Student: The target is a restriction endonuclease from Bacillus: MNGRQFEEFLSCLYEFFGYKTEVTKGSGDFGADLILKDNNETIIVQAKRYSNKVSLQAVQEIVAAKKYYNANHAWVVTNNYFTAPARKLADANDVLLVDRDLLIKLSAQMNRQNNQQPTNLEQSSY

The starting minibinder is: NEIKAYKKFLLKLLGYLLNLFENRPPLPFSKEEFEELIKNLEEMAENAEKRAKELLEEVGEETEDAIKLRKAAKAIRAAIKFLRSYREEQ

Predicted starting complex, target first:
Amino acid sequence: MNGRQFEEFLSCLYEFFGYKTEVTKGSGDFGADLILKDNNETIIVQAKRYSNKVSLQAVQEIVAAKKYYNANHAWVVTNNYFTAPARKLADANDVLLVDRDLLIKLSAQMNRQNNQQPTNLEQSSY
Amino acid sequence: NEIKAYKKFLLKLLGYLLNLFENRPPLPFSKEEFEELIKNLEEMAENAEKRAKELLEEVGEETEDAIKLRKAAKAIRAAIKFLRSYREEQ
């Protein structure tokens, strides 16, 4: 995989968040694969293997990592799904879960809100 | 606020692309699901730029929000390029 396009995405993301944003690779020893920092916030991200549903253990690990890194936000990311217990634990601990479907659902939802403009409704009424 | 909505989406997009870049899993999407994602992302970028233009016209000068909306569109398009390249290598 050519890393240039990922680095281009990161560069554009830095411009959106501001010049003080840092993205570093975590050690993995403490349950974070990526650390995003600016002056006011720290976000940690853990990427999990796609071959298995992600269990509550991953959520337990990132809750501990959130405390270790003093992070404001913590996410677990997978190309698969999360178990029901994992979802319940994440909700209780303010952990964001990003599964295989989330981006498709969210992008559609955001676009659908824009498509409810009066111009579109008026055209369909006649 | 609409900037917060784009921030939240972009952070989720970052997490997803990081997993692809670091762990190199096969994409879990059918051809149709992948095309749906790309189409949605393209529409999001277009909507952000359209909104930035509307703000410029409404205010009569460049606002911080309009600048951020265009930067969001740029980031989304960069993500599309990465996703297409990643799929071609699968």
């Amino acid at each position: 995989m050519n890393g240039r396009q990922f680095e281009e995405f990161l560069s554009c993301l830095y411009e959106f968040f501001g010049y003080k944003t840092e993205v570093t690779k975590g050690s993995g020893d403490f349950g974070a694969d990526l650390i995003l920092k600016d002056n006011n916030e720290t976000i940690i991200v853990q990427a999990k293997r796609y071959s298995n549903k992600v269990s509550l253990q991953a959520v337990q690990e990132i809750v501990a990592a959130k405390k270790y890194y003093n992070a404001n936000h913590a996410w677990v990311v997978t190309n698969n799904y999360f178990t029901a217990p994992a979802r319940k634990l994440a909700d209780a601990n303010d952990v964001l879960l990003v599964d295989r479907d989330l981006l498709i659902k969210l992008s559609a939802q955001m676009n659908r809100q824009n498509n409810q403009q009066p111009t579109n409704l008026e055209q369909s009424s006649y | 606020n609409e900037i917060k909505a784009y921030k939240k989406f972009l952070l989720k997009l970052l997490g997803y692309l990081l997993n692809l870049f670091e762990n190199r899993p096969p994409l879990p999407f059918s051809k149709e699901e992948f095309e749906e994602l790309i189409k949605n992302l393209e529409e999001m970028a277009e909507n952000a730029e359209k909104r930035a233009k509307e703000l410029l016209e409404e205010v009569g000068e460049e606002t911080e929000d309009a600048i951020k909306l265009r930067k969001a569109a740029k980031a989304i398009r960069a993500a599309i390029k990465f996703l297409r390249s990643y799929r071609e290598e699968q």

Tutor: Every structure and every effect on binding here is a computational prediction, not a measurement.

Student: The first mutant has G15L and Y16H. Binder Gly15 grazes target Val45 and Val77, while Tyr16 hydrogen-bonds to target Asn79 and rests on Leu103. Predicted gain, loss, or wash?

Tutor: A loss, so the starting design remains the current lead. Leu15 only brushes target Val77, and His16 finds no stable partner. The shorter ring may not reach, though either substitution could be responsible.

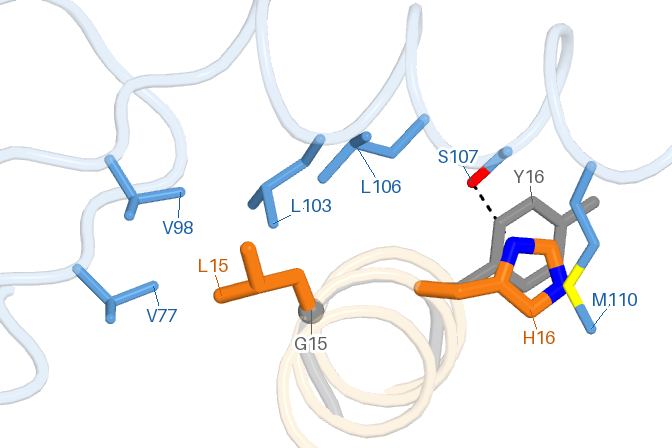
G15L and Y16H near target Val77 and Leu103, with the old binder overlaid on the new pose, old side chains gray, new ones orange and target residues blue. In every panel, a dashed line is a polar contact in that particular model; the text counts only contacts that most of the models share.

Student: Binder Leu13 and Ala79 both lie against target Phe9. Do L13F and A79L enhance predicted binding?

Tutor: No, they diminish it, and the mutant has no reliable placement. Enlarging both side chains may crowd the ring they share.

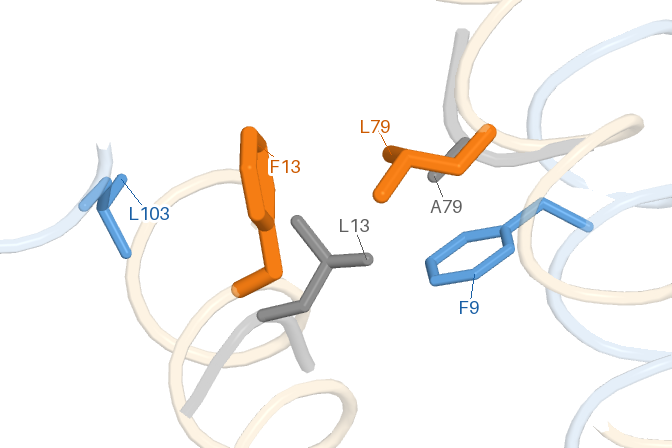
L13F and A79L beside target Phe9 and Leu103.

Student: Binder Lys7 touches target Phe16 and Phe17, and binder Phe82 touches target Gln5 and Phe6. Are K7V and F82Y predicted to be beneficial, detrimental, or neutral?

Tutor: Strongly detrimental, with no trustworthy pose. Valine lacks lysine's reach and suits helices less, while tyrosine may push a hydroxyl into a greasy contact. Their effects can't be separated.

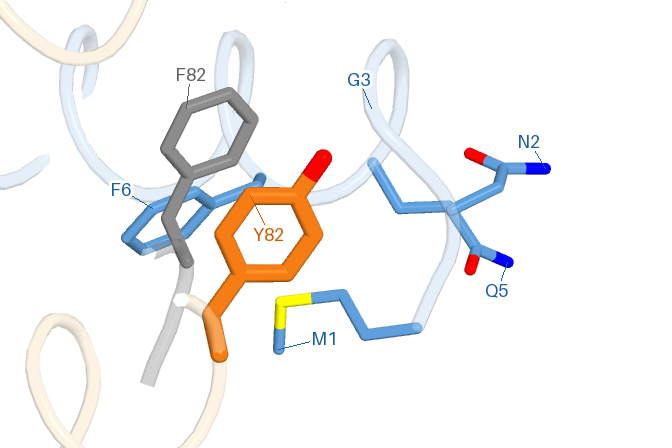
F82Y near target Asn2, Gln5 and Phe6.

Student: Binder Leu14 meets target Phe9, Leu13, Leu34 and Leu36, and binder Asn19 meets target Ala47. True or false: L14F with N19P should outperform the current lead.

Tutor: False, it is predicted to underperform. Phe14 adds target Phe6, Leu10 and Val23 but drops Leu36, and Pro19 keeps Ala47. Binder Tyr16 loses its hydrogen bond to target Asn79. Proline may distort the helix, or the larger ring may shift it.

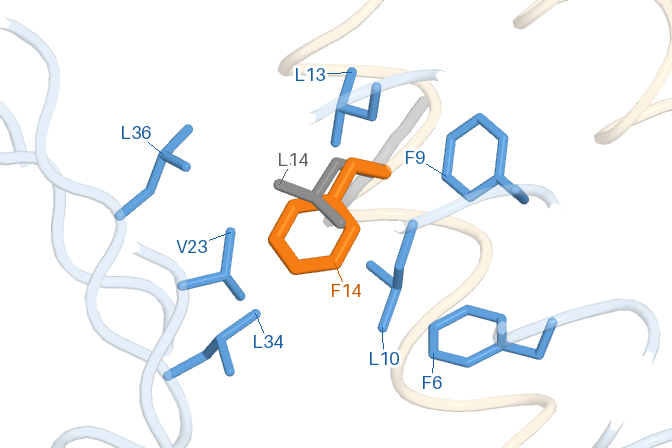
L14F among target Phe6, Phe9, Leu10, Leu13, Val23, Leu34 and Leu36.

Student: Now G15A and N23Y. Binder Gly15 skims target Val45 and Val77, and binder Asn23 skims target Ala47. Is a gain, loss, or wash expected?

Tutor: A gain, making this the current lead. Ala15 packs against target Trp75, and Tyr23 against Ala47. Alanine probably steadies the helix with less bulk than the earlier leucine, and tyrosine may fill a gap, but neither earns the credit alone.

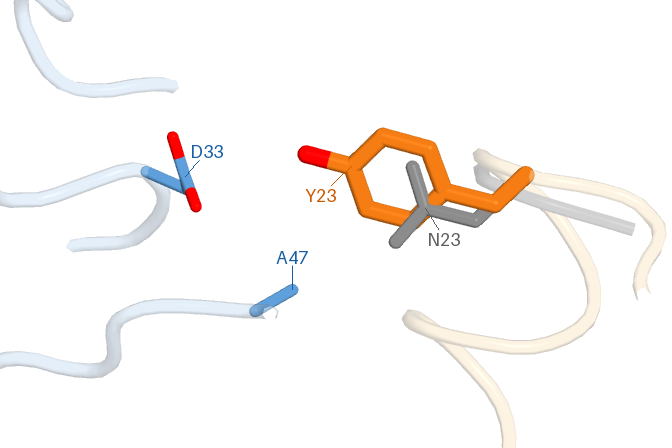
N23Y beside target Asp33 and Ala47.

Student: Binder Leu13 sits on target Phe9, and binder Leu17 on target Phe6 and Phe9. Is modelled binding enhanced by L13Y with L17N?

Tutor: No, it is greatly diminished, and no convincing complex forms. Asparagine is a polar partner for those rings, and position 13 may lack room for an aromatic, as the phenylalanine mutant also hinted.

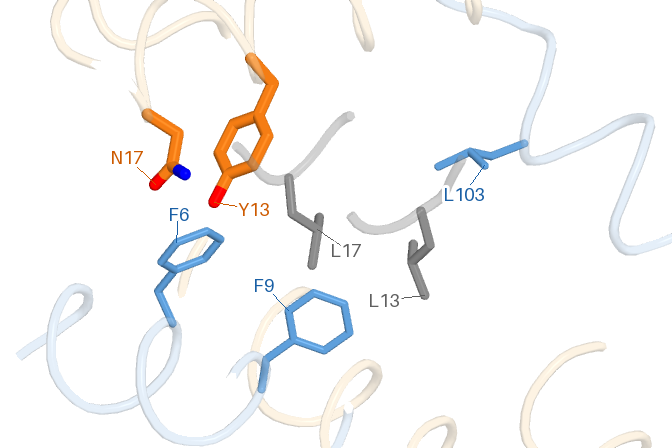
L13Y and L17N, overlaid on the earlier pose, near target Phe6, Phe9 and Leu103.

Student: Binder Leu10 contacts target Leu13 and Phe16. Binder Lys12 lies along target Trp75, Leu96 and Leu106 and hydrogen-bonds to the Ser125 backbone. Which predicted label suits L10Y with K12R: beneficial, detrimental, or neutral?

Tutor: Detrimental, by a wide margin. The pose is uncertain, so I can only suggest that one or both bulkier side chains overfill a snug site.

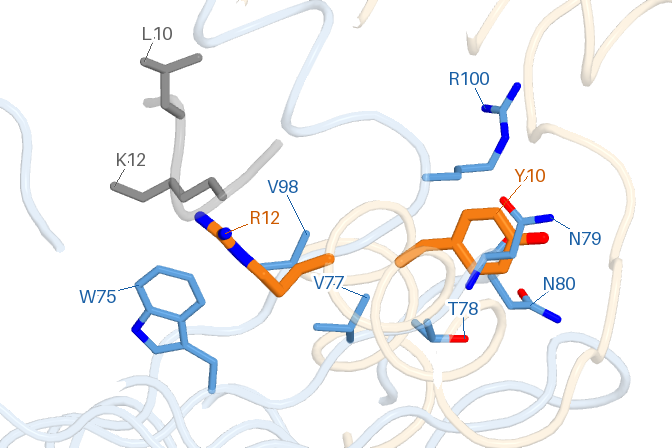
L10Y and K12R, overlaid on the earlier pose, with target Trp75, Val77, Asn79 and Val98.

Student: Binder Phe82 covers target Asn2, Gln5 and Phe6. True or false: F82K is predicted to beat the current lead.

Tutor: False, it falls far behind, without a dependable pose. This lone substitution points to position 82 itself. A flexible, charged chain presumably can't replace a nonpolar ring, consistent with the earlier tyrosine mutant.

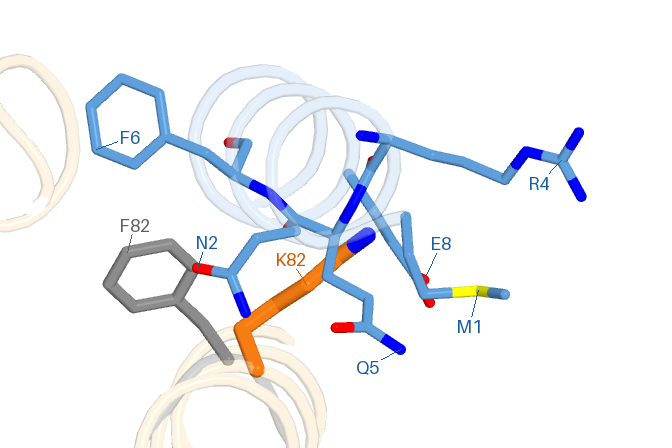
F82K, overlaid on the earlier pose, near target Asn2, Gln5 and Phe6.

Student: L17E replaces the binder leucine lying against target Phe6 and Phe9. Computed gain, loss, or wash?

Tutor: A large loss, leaving no credible placement. Burying a carboxylate against aromatic rings likely strips away its water without supplying a partner for the charge.

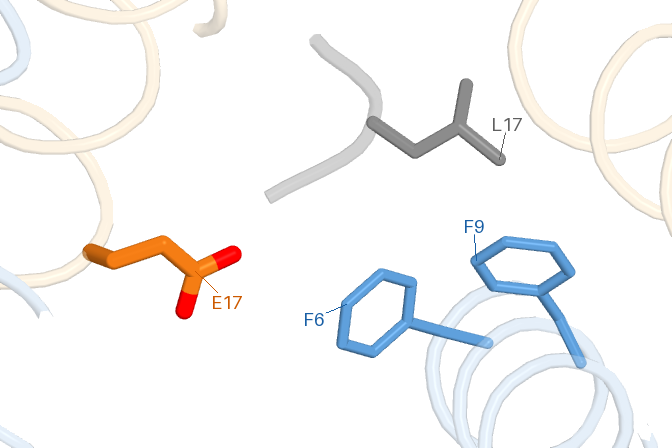
L17E, overlaid on the earlier pose, beside target Phe6 and Phe9.

Student: Binder Asn1 makes a backbone hydrogen bond to target Glu122, and Tyr16 engages target Asn79 and Leu103. Do N1M and Y16R enhance predicted binding?

Tutor: No, it drops sharply, and the pose becomes unreliable. Methionine could keep a backbone bond, so I suspect arginine. Like histidine, it may fail to combine tyrosine's packing and hydrogen bonding, though neither appears alone.

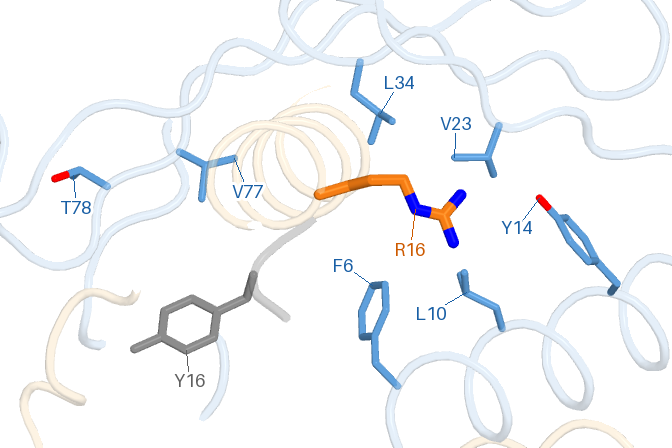
Y16R, overlaid on the earlier pose, with target Phe6, Leu10, Leu34 and Val77.

Student: Binder Leu17 touches target Phe6 and Phe9, and Leu18 touches target Phe6 and Leu34. Are L17K and L18M expected to be beneficial, detrimental, or neutral?

Tutor: Heavily detrimental, with no well-defined complex. Methionine's share is unknown, but asparagine, glutamate and lysine together suggest that position 17 needs to stay hydrophobic.

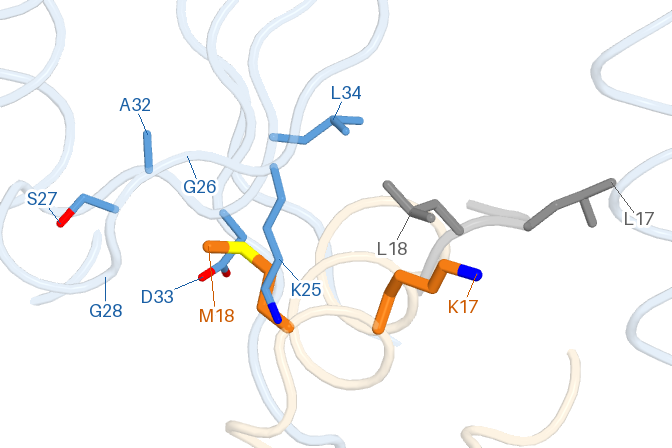
L17K and L18M, overlaid on the earlier pose, near target Lys25, Asp33 and Leu34.

Student: Binder Leu18 rests on target Phe6 and Leu34, and binder Phe21 on target Phe6. True or false: L18S with F21Y should outperform the current lead.

Tutor: True, it is predicted to, and it becomes the current lead. Ser18 only grazes leucine's partners, while Tyr21 contacts target Gly3 and Phe6. Elsewhere, binder Leu14 picks up target Val23 and binder Leu11 picks up Tyr126. A smaller residue may let the helix settle, but the contacts don't establish which substitution helps.

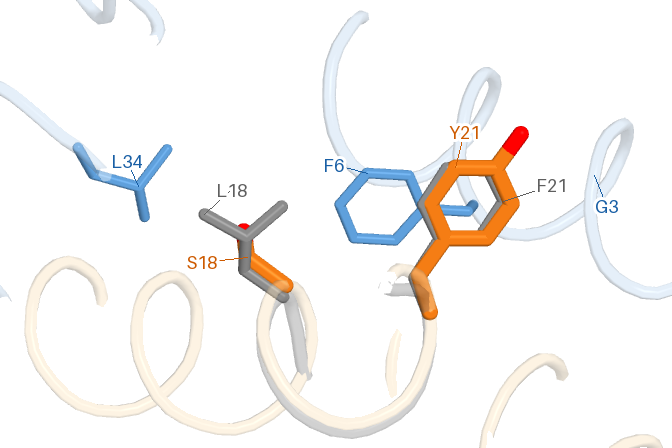
L18S and F21Y near target Gly3, Phe6 and Leu34.

Student: Binder Ile3 touches target Phe16, and binder Phe9 nestles among target Leu103, Leu106, Ser107 and Met110. For I3Y with F9N, is the prediction gain, loss, or wash?

Tutor: A large loss. Tyr3 keeps target Phe16, but Asn9 retains only Met110. A small polar residue probably leaves that hydrophobic patch unfilled, although Tyr3 may contribute.

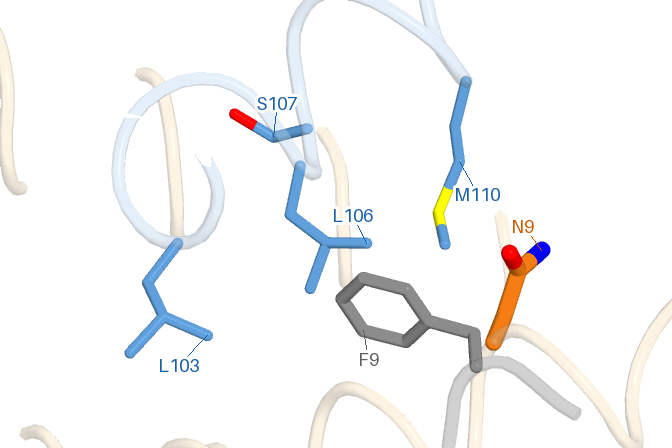
F9N beside target Leu103, Leu106, Ser107 and Met110.

Student: Binder Leu14 now meets target Phe9, Leu13 and Val23, and binder Tyr86 meets target Asn2. Is computed binding enhanced by L14T with Y86W?

Tutor: No, diminished. Thr14 loses target Val23, and Trp86 hardly reaches Asn2. Leucine may fit between too small and too large, though both position 14 mutants carry another substitution.

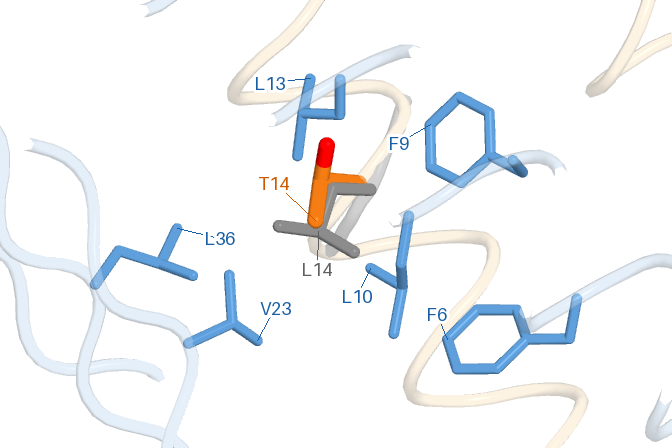
L14T among target Phe9, Leu13, Val23 and Leu36.

Student: Binder Asn19 packs against target Ala47 and Val77. Is N19Q predicted to be beneficial, detrimental, or neutral?

Tutor: Beneficial, so it joins the current lead. Gln19 only brushes target Ala47, Val77 and Asn79, so its own contacts don't explain the gain. Binder Tyr16 does add packing against target Asn79. Glutamine favors helices more than asparagine or proline, which may help position its neighbors.

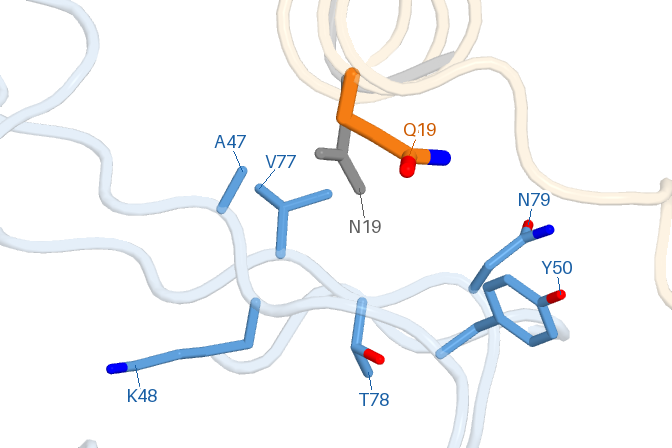
N19Q near target Ala47, Val77 and Asn79.

Student: Binder Lys8 touches target Ser124 and Tyr126 and hydrogen-bonds to the Ser124 backbone. Binder Ser18 grazes target Phe6 and Leu34. True or false: K8W with S18P should beat the current lead.

Tutor: False, it is predicted to do far worse. Trp8 leaves the target's tail for Ile43, His73 and Trp75, while Pro18 packs on Phe6. Losing the tail contacts, kinking the helix with proline, or both could explain it.

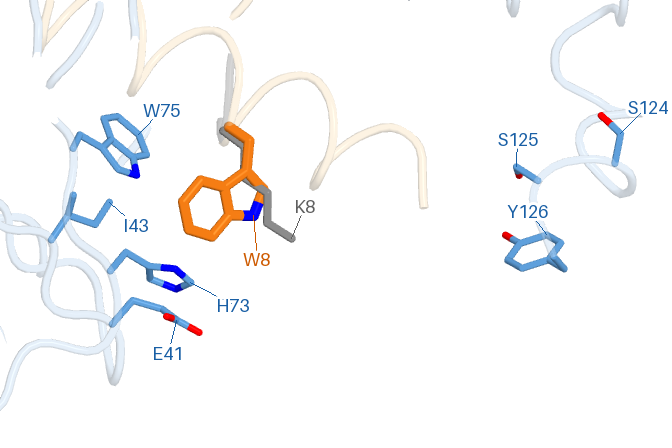
K8W with target Ile43, His73, Trp75, Ser124 and Tyr126.

Student: Which design comes out best?

Tutor: The one carrying G15A, L18S, N19Q, F21Y and N23Y. It is predicted to bind far better than the start, with a confidently modelled interface: NEIKAYKKFLLKLLAYLSQLYEYRPPLPFSKEEFEELIKNLEEMAENAEKRAKELLEEVGEETEDAIKLRKAAKAIRAAIKFLRSYREEQ

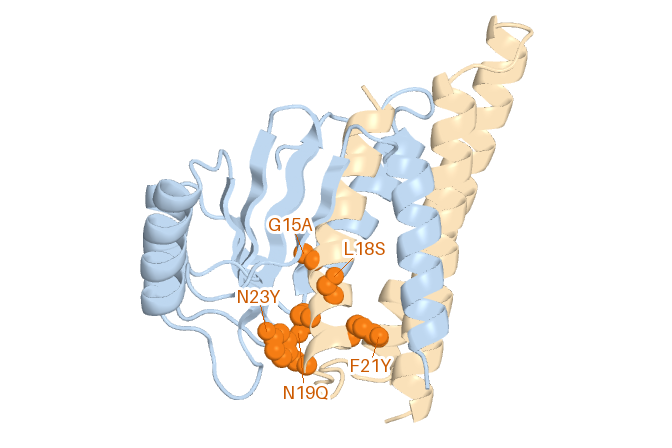
The final complex, with the target pale blue, the binder pale orange and side chains that differ from the start as orange spheres.

Student: What does this target want from a binder?

Tutor: The predictions favor a hydrophobic core on the binder's first helix. Leucines at 10, 13, 14 and 17 meet the target's Phe9, Leu13 and Phe16 surface, and binder Phe9 covers target Leu103, Leu106 and Met110. From the third helix, Phe82 covers target Gln5 and Phe6. Single substitutions most directly support keeping Leu17 and Phe82.

Around that core, they favor Tyr16 hydrogen-bonding to target Asn79, long lysines at 7, 8 and 12, small residues at 15 and 18, glutamine at 19 and tyrosines at 21 and 23, though most of this evidence comes from paired substitutions. They disfavor charged or polar residues in the core, extra bulk at snug positions, and proline within the first helix.